Target, a PTS EIIA type-2 domain-containing protein from Companilactobacillus (possibly one domain of it): MFKIFRKNHTTANIELKDNNQLSALKLAAKKAADEFNIDEQNIQSSIFASAAAGNIIIEDRAVFMFATSEKKSNVHTMTLTFKDPIAWGNDKTPIDYIIVGIFPEDSEQSTVDDMTDKITNIMHDKSSQLDDIKFNDSGLNKLNQSFTD

Starting nanobody: QVQLQESGGGLVQAGGSLRLSCATSTHLSDIDTLAWFRQAPGKEREFVAVLYLRRGTTDYANSVKNRFTISRDNAKNTVYLQMNSLKPEDTAVYYCAARARDSDSDSEDAGVNWGQGTQVTVSS

Predicted complex (target, then binder):
Amino acid sequence: MFKIFRKNHTTANIELKDNNQLSALKLAAKKAADEFNIDEQNIQSSIFASAAAGNIIIEDRAVFMFATSEKKSNVHTMTLTFKDPIAWGNDKTPIDYIIVGIFPEDSEQSTVDDMTDKITNIMHDKSSQLDDIKFNDSGLNKLNQSFTD
Amino acid sequence: QVQLQESGGGLVQAGGSLRLSCATSTHLSDIDTLAWFRQAPGKEREFVAVLYLRRGTTDYANSVKNRFTISRDNAKNTVYLQMNSLKPEDTAVYYCAARARDSDSDSEDAGVNWGQGTQVTVSS
């Protein structure tokens, strides 16, 4: 059993210096670039395009955004949680979960839609546990892994 | 994909020291995790030490803590295992194994490549 090779694509309980949407998006891009070995400028452009097109809000506390990479042949996810909620979008929704889906560049829209539905359902099923999960590295990693099972 | 070659094994007296090398075919920035394992005759392969290259953190099996040190040389695309205060029970074939950053799977064994091993023999 070689669990040491298992990747964790999560960071729990982040404190942003400037607690706002732009700072959170920049951090998400930087972490995704490092975690998935993707050019930071390319992934940042993709993430910002997703935000400009309107992010998907889940359970009034999580935002799901998608990004593409020519370096990936499978869907991957990264999940971040924030100590202090971030006022998101025009509605100022208090977001403390950011979920980034990294899709192959040539993914069909149905693949993106299926993943969106799966994540939405899992977050709904876990809704009563999300306050505890956001502070727990192990729980957050397990949640993120379930998105791509 | 990433190819790994161990070197530096040999025969050493108990209490002695030895440094193993794991040369990689790719730049270490393309590797997420590199670890050392060992296998004595008739035993299962066991974990020795790990270097998490993105975070720069390390971990060790209890049996080797404070005697073995894992380190890296980015210019040479090489990870080292410094083995001090060697004991006869350290006798084994030592393997390095690595997972690349570009793995498409999050499973434990996906994208893991193994070297061919180097023999370490510690005599009394």

Numbering is sequential along each chain. The site centred on the target's N-terminal stretch, whose hydrophobic F2, I4 and F5 lay against the nanobody's framework and CDRs. CDR3 also reached the target's K7 and H9, a patch around D34 and N37, and the segment from S73 to H76.

Structures and outcomes were computed, not measured, with each change judged by how a model rated the predicted interface. Each round started from the best design so far, the incumbent, and was compared with it.

## Round 1: CDR3

The substitutions were R to F at position 101, S to A at 103 and D to E at 104. The variant ranked worse and had no reliable pose. R101 had hydrogen-bonded to the target's D34 backbone and N37, which a phenyl ring cannot do, and the longer glutamate may have fitted poorly at the target's S73.

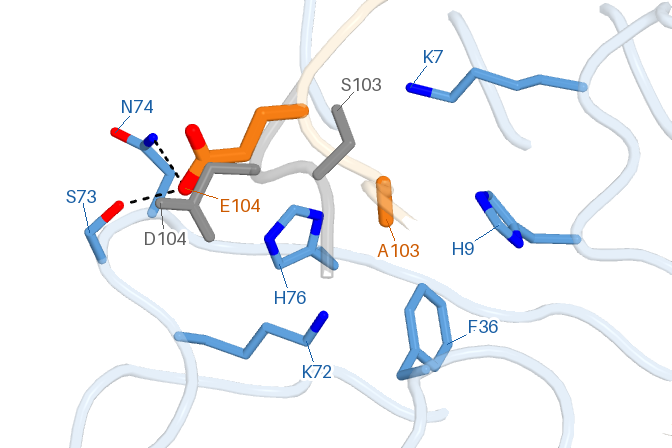
D104E and S103A near the target's K72, S73 and H76, with old side chains gray, new ones orange and target residues blue. In every panel, a dashed line is a polar contact in that particular model; the description keeps to bonds found in a majority of the models.

## Round 2: position 106

With D to Q at position 106, predicted affinity was essentially unchanged. The aspartate's hydrogen bond to the target's H9 gave way to glancing contact with V75 and T148. The binder's R99 and S105 gained bonds to the target's R6 and K7, perhaps compensating.

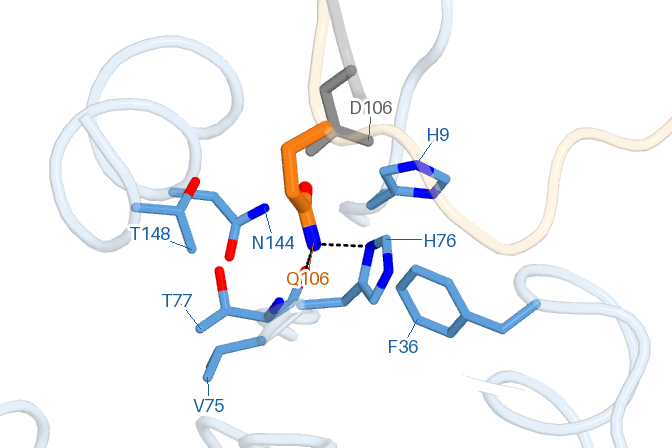
D106Q with the target's H9, V75 and T148.

## Round 3: CDR2 and CDR3

Combining V to F at position 50, R to E at 99 and E to V at 108 decreased predicted affinity. No dependable pose emerged. All three residues had packed on the target's K3 to K7 stretch. Crowding at I4 or losing R99's bond to the F5 backbone could have contributed.

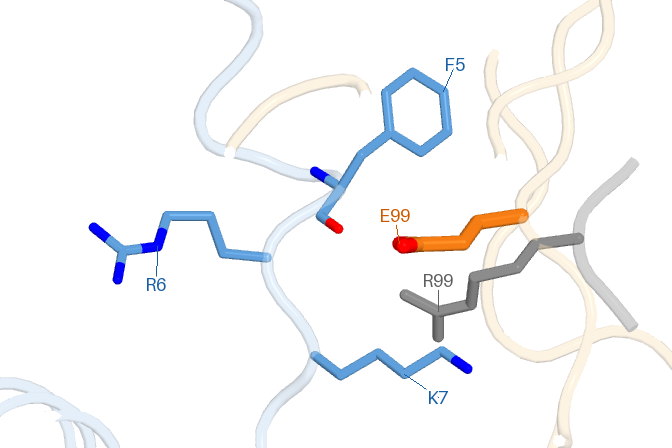
R99E beside the target's F5, R6 and K7.

## Round 4: position 52

Y to R at position 52 ranked about level with the incumbent. The tyrosine had only grazed the target's I4, whereas arginine hydrogen-bonded to its backbone. The pose shifted and the binder's R55 reached the target's N8, T10 and E35, but these added contacts brought no net gain.

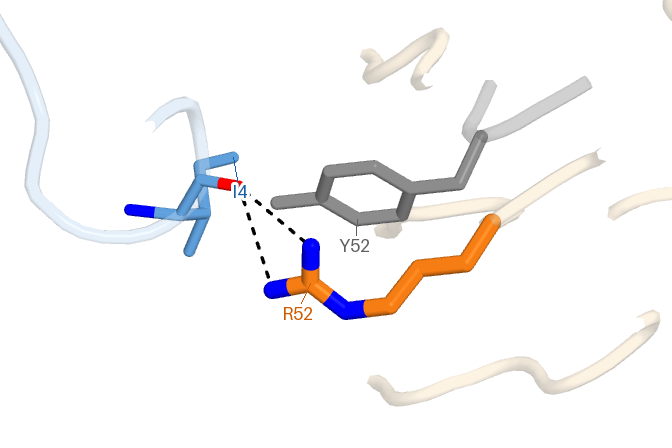
Y52R next to the target's I4.

## Round 5: CDR3

A to G at position 100 and D to N at 109 left predicted affinity about where it was. Position 100 still just brushed the target's K7, while 109 went from grazing F2 to packing on M1. The binder's D104 and D106 also added contacts, without evident benefit.

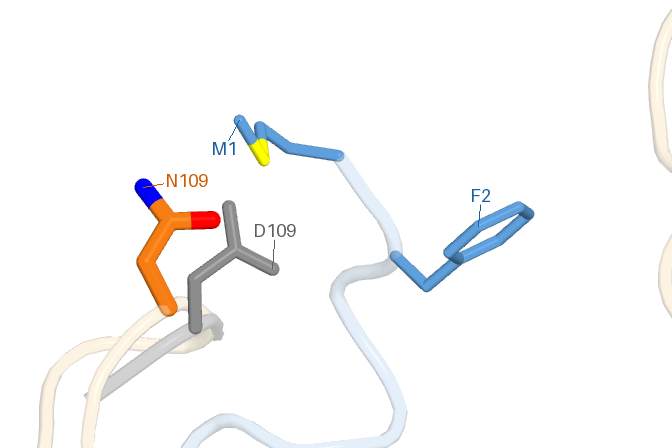
D109N near the target's M1 and F2.

## Round 6: CDR1 and CDR3

This variant carried D to T at position 32, D to A at 102 and V to I at 112. It was predicted to bind worse and could not be placed with confidence. Possible costs included removing an acid beside the target's K7, losing D102's hydrogen bond to N37, and adding bulk against F5.

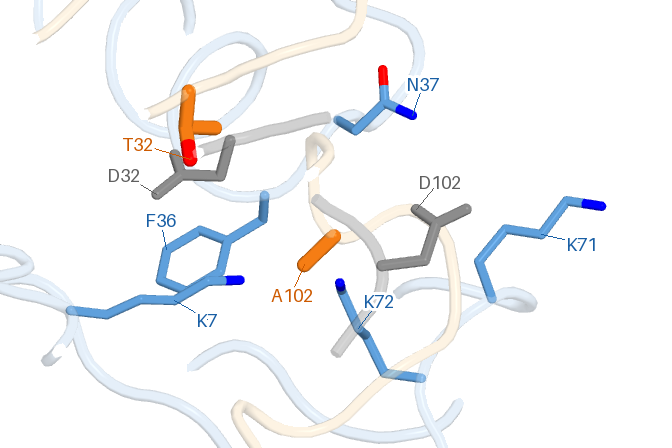
D102A and D32T with the target's K7, N37 and K71.

## Round 7: position 97

A to Y at position 97 ranked worse, leaving no trustworthy pose. The alanine had packed directly on the target's F5, so a tyrosine ring probably took space that the phenylalanine needed.

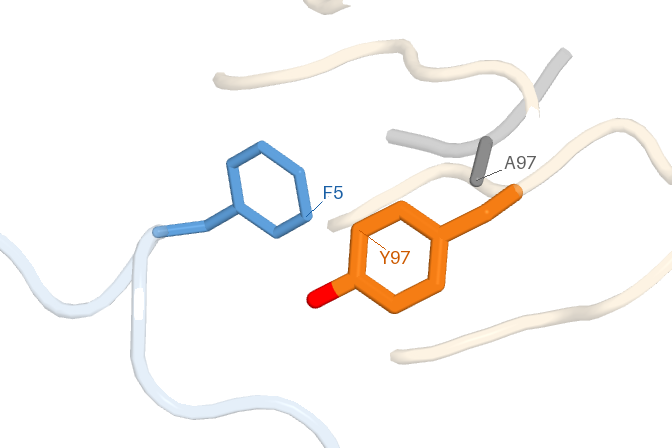
A97Y beside the target's F5.

## Round 8: CDR3

Predicted affinity decreased with R to Y at position 101, S to N at 103 and V to Y at 112. The pose was uncertain. As in round 1, an aromatic replaced the arginine that bonded to the target's D34 and N37, though a tyrosine at 112 crowding F5 was also plausible.

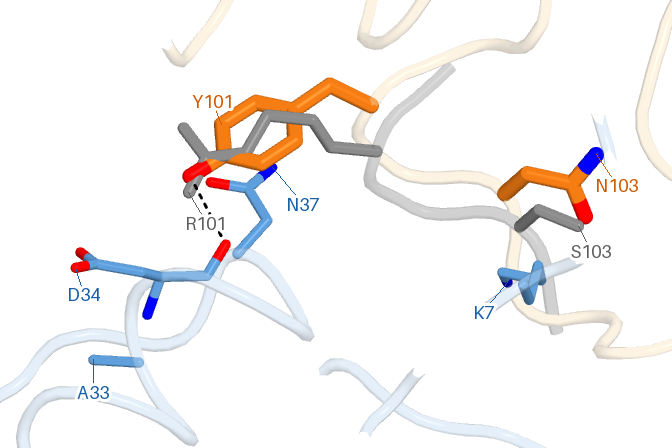
R101Y and S103N near the target's K7, D34 and N37.

## Round 9: CDR2 and CDR3

T to F at position 58, S to D at 103 and D to Y at 109 increased predicted affinity, and this design became the incumbent. Position 103 went from brushing the target's K72 to a backbone hydrogen bond with K7, bringing an acid near that lysine. Y109 packed on the target's M1, a hydrophobic partner suited to a ring, while F58 made no steady contact. The binder's R55 also gained a salt bridge to the target's E35. No one substitution could be credited.

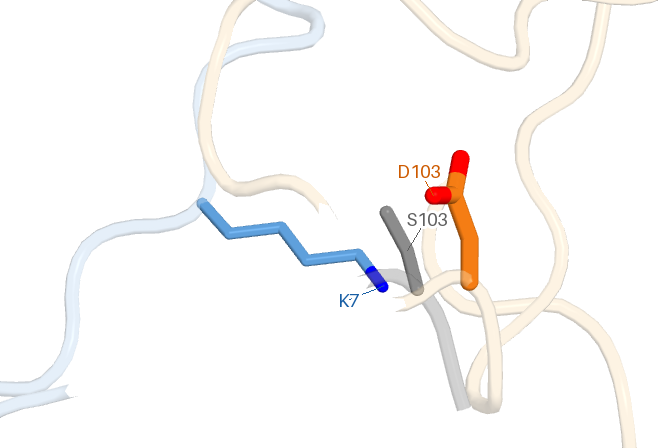
S103D next to the target's K7.

## Round 10: CDR3

R to F at position 99 with S to A at 107 ranked far worse, and no convincing pose was found. S107 had no steady target contact, which made position 99 the likelier cause. Phenylalanine could not reproduce the arginine's hydrogen bond to the target's F5 backbone.

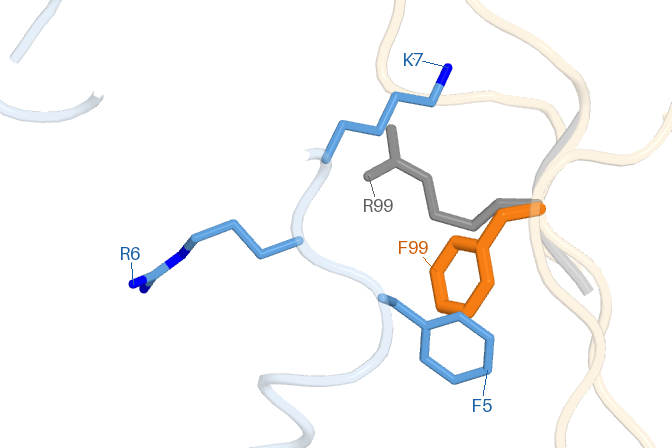
R99F, laid onto the earlier design's pose, with the target's F5, R6 and K7.

## Round 11: position 99

R to Q at position 99 was predicted to bind worse. Glutamine kept the hydrogen bond and packing at the target's F5 and removed a positive charge close to K7. However, it stopped packing on K7, and the binder's D32, A35 and R55 lost contacts too. Arginine's long side chain apparently mattered more than the charge repulsion.

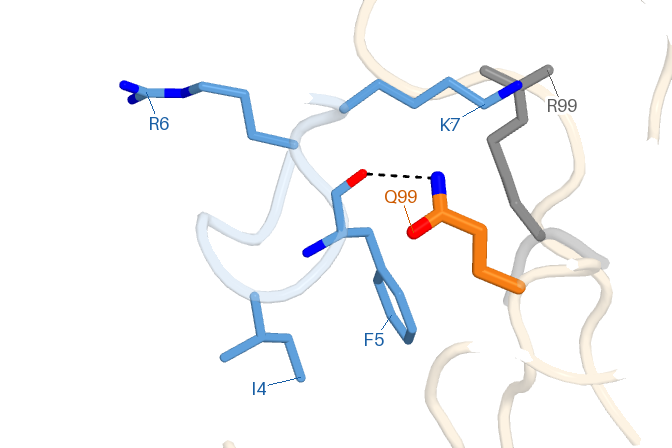
R99Q beside the target's I4, F5, R6 and K7.

## Round 12: CDR2 and CDR3

With V to I at position 50, R to H at 54 and D to N at 103, predicted affinity decreased sharply. There was no reliable pose. Histidine, shorter and mostly neutral, was unlikely to keep R54's salt bridges to the target's D34 and E35. The variant also added bulk at I4 and removed an acid near K7.

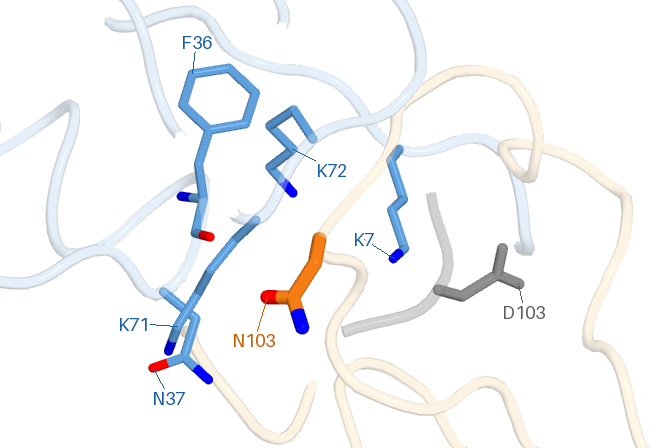
D103N, laid onto the earlier design's pose, near the target's K7, N37 and K71.

## Round 13: CDR2 and CDR3

Y to H at position 52, A to G at 98 and D to S at 106 made little difference to the ranking. Packing on the target's I4 loosened, and position 98 still only skimmed F5. Position 106 traded the target's K7, H9 and H76 for a backbone bond to Q145. The binder's D103, S105 and S107 formed new bonds with K7, possibly offsetting the losses.

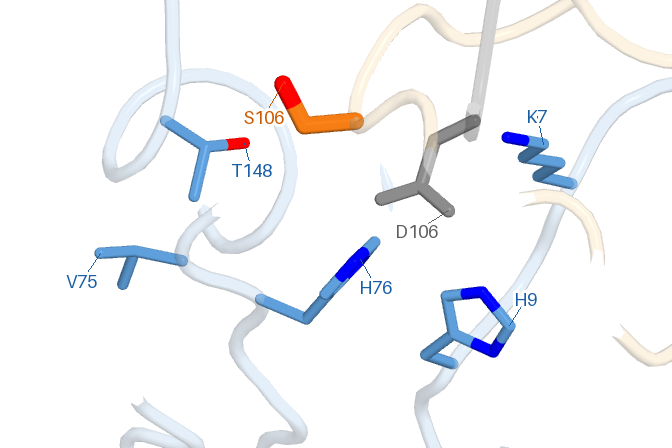
D106S with the target's K7, H9, H76 and T148.

## Round 14: CDR1 and CDR3

The pair A to P at position 35 and A to G at 97 was predicted to bind far worse. Its pose was unresolved. Both alanines had packed on the target's F5. Glycine removed a methyl group there, and proline may have distorted the nanobody's strand.

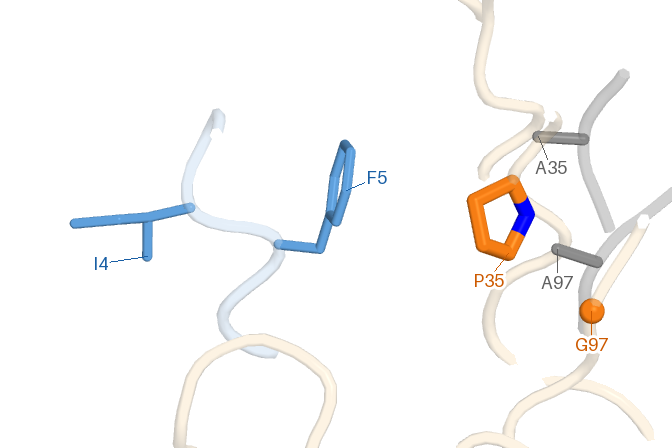
A35P and A97G near the target's I4 and F5.

## Round 15: CDR3

A to G at position 100 together with D to Q at 106 ranked better and was carried forward. Position 100 lost its backbone bond to the target's K7. Position 106 left K7, H9 and H76 to pack on N74 and hydrogen-bond with the V75 backbone and Q145. The binder's D103 formed a salt bridge to K7, and S105 bonded to it too.

Both substitutions had appeared without benefit in rounds 2 and 5, so their value apparently depended on each other or on the round 9 changes. Glycine's flexibility may have helped the loop rearrange.

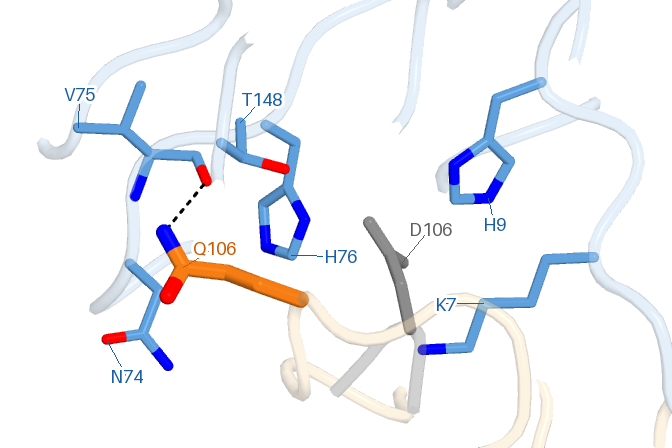
D106Q with the target's K7, N74, V75 and H76.

## Round 16: position 50

V to P at position 50 increased predicted affinity, giving a new incumbent. Proline hardly touched the target's I4, where valine had packed, but the binder's T33, A35 and L53 now closed on it. The compact ring may have let I4 settle differently, at the price of contacts such as the binder's A35 with F5.

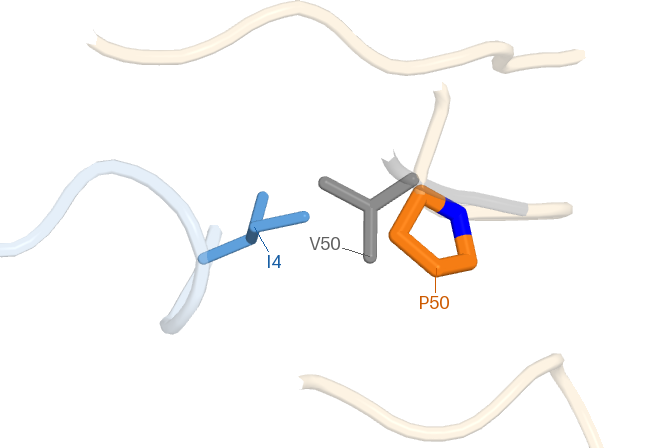
V50P beside the target's I4.

## Round 17: CDR3

D to V at position 103 and Y to D at 109 ranked far worse. Valine lost the salt bridge to the target's K7 and merely grazed K72. Tyrosine had covered the target's M1, F2, F5 and R6, whereas aspartate reached only M1. Losing either the charge pair or the aromatic cover could have explained the drop.

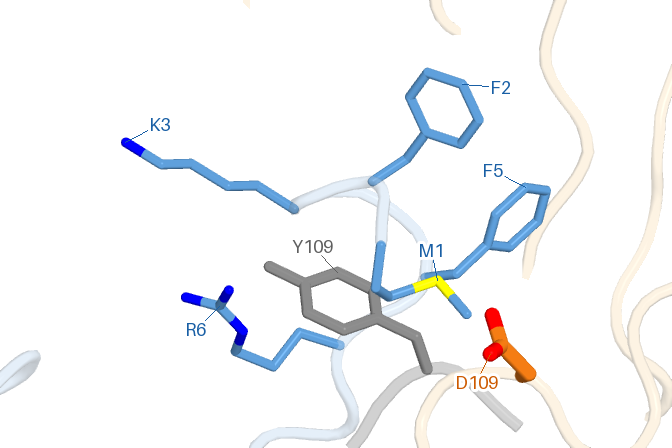
Y109D with the target's M1, F2, F5 and R6.

## Round 18: CDR1 and CDR3

A to N at position 35, D to G at 104 and S to K at 107 caused a large decrease in predicted affinity. No credible pose remained. D104 had anchored a hydrogen-bond network with the target's S73, N74 and H76, and glycine removed its side chain. The other substitutions put a polar group by the target's I4 and a positive charge near K7.

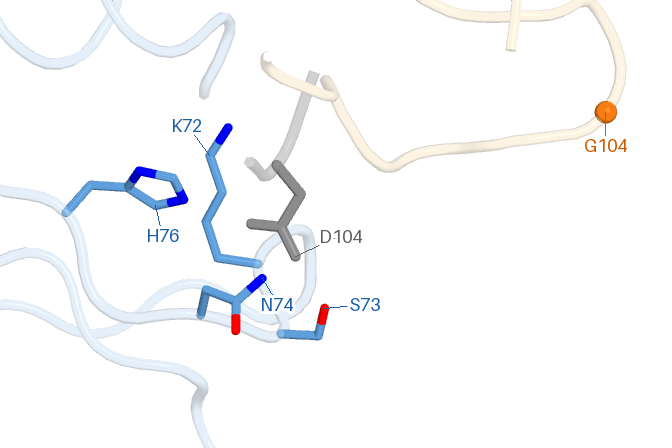
D104G, laid onto the earlier design's pose, with the target's K72, S73, N74 and H76.

## The overall best and what the target wants

The round 16 design ranked far better than the start and had a confidently predicted interface. It carried V to P at position 50, T to F at 58, A to G at 100, S to D at 103, D to Q at 106 and D to Y at 109.

Final nanobody: QVQLQESGGGLVQAGGSLRLSCATSTHLSDIDTLAWFRQAPGKEREFVAPLYLRRGTFDYANSVKNRFTISRDNAKNTVYLQMNSLKPEDTAVYYCAARGRDDDSQSEYAGVNWGQGTQVTVSS

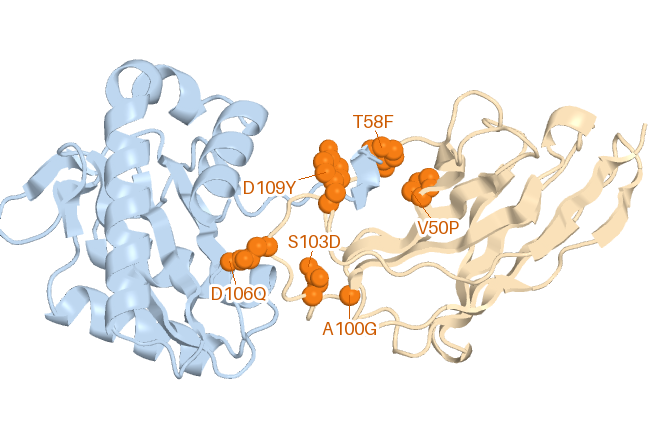
The final complex, with the target pale blue, the binder pale orange and side chains that differ from the start as orange spheres.

The predictions favored a hydrophobic cradle for the target's F2, I4 and F5. The binder's F37, F47, F58, Y109 and W114 supplied rings, while A35, P50, A97 and V112 were compact. Around it, they favored R99 against the target's F5 and K7, and arginines at 54, 55 and 101 facing the acidic D34 and E35. In CDR3, the preferred design paired D102 with the target's N37 and K71, D103 with K7, D104 with S73 to H76, and a neutral, polar Q106 with N74 and V75.

The clearest things to avoid, each tested alone, were a bulky ring at 97 and exchanging arginine for glutamine at 99. With less certainty, since the substitutions came in groups, the predictions also disfavored enlarging 50 or 112, aromatics at 101, removing the acids at 102 to 104, and losing the tyrosine at 109.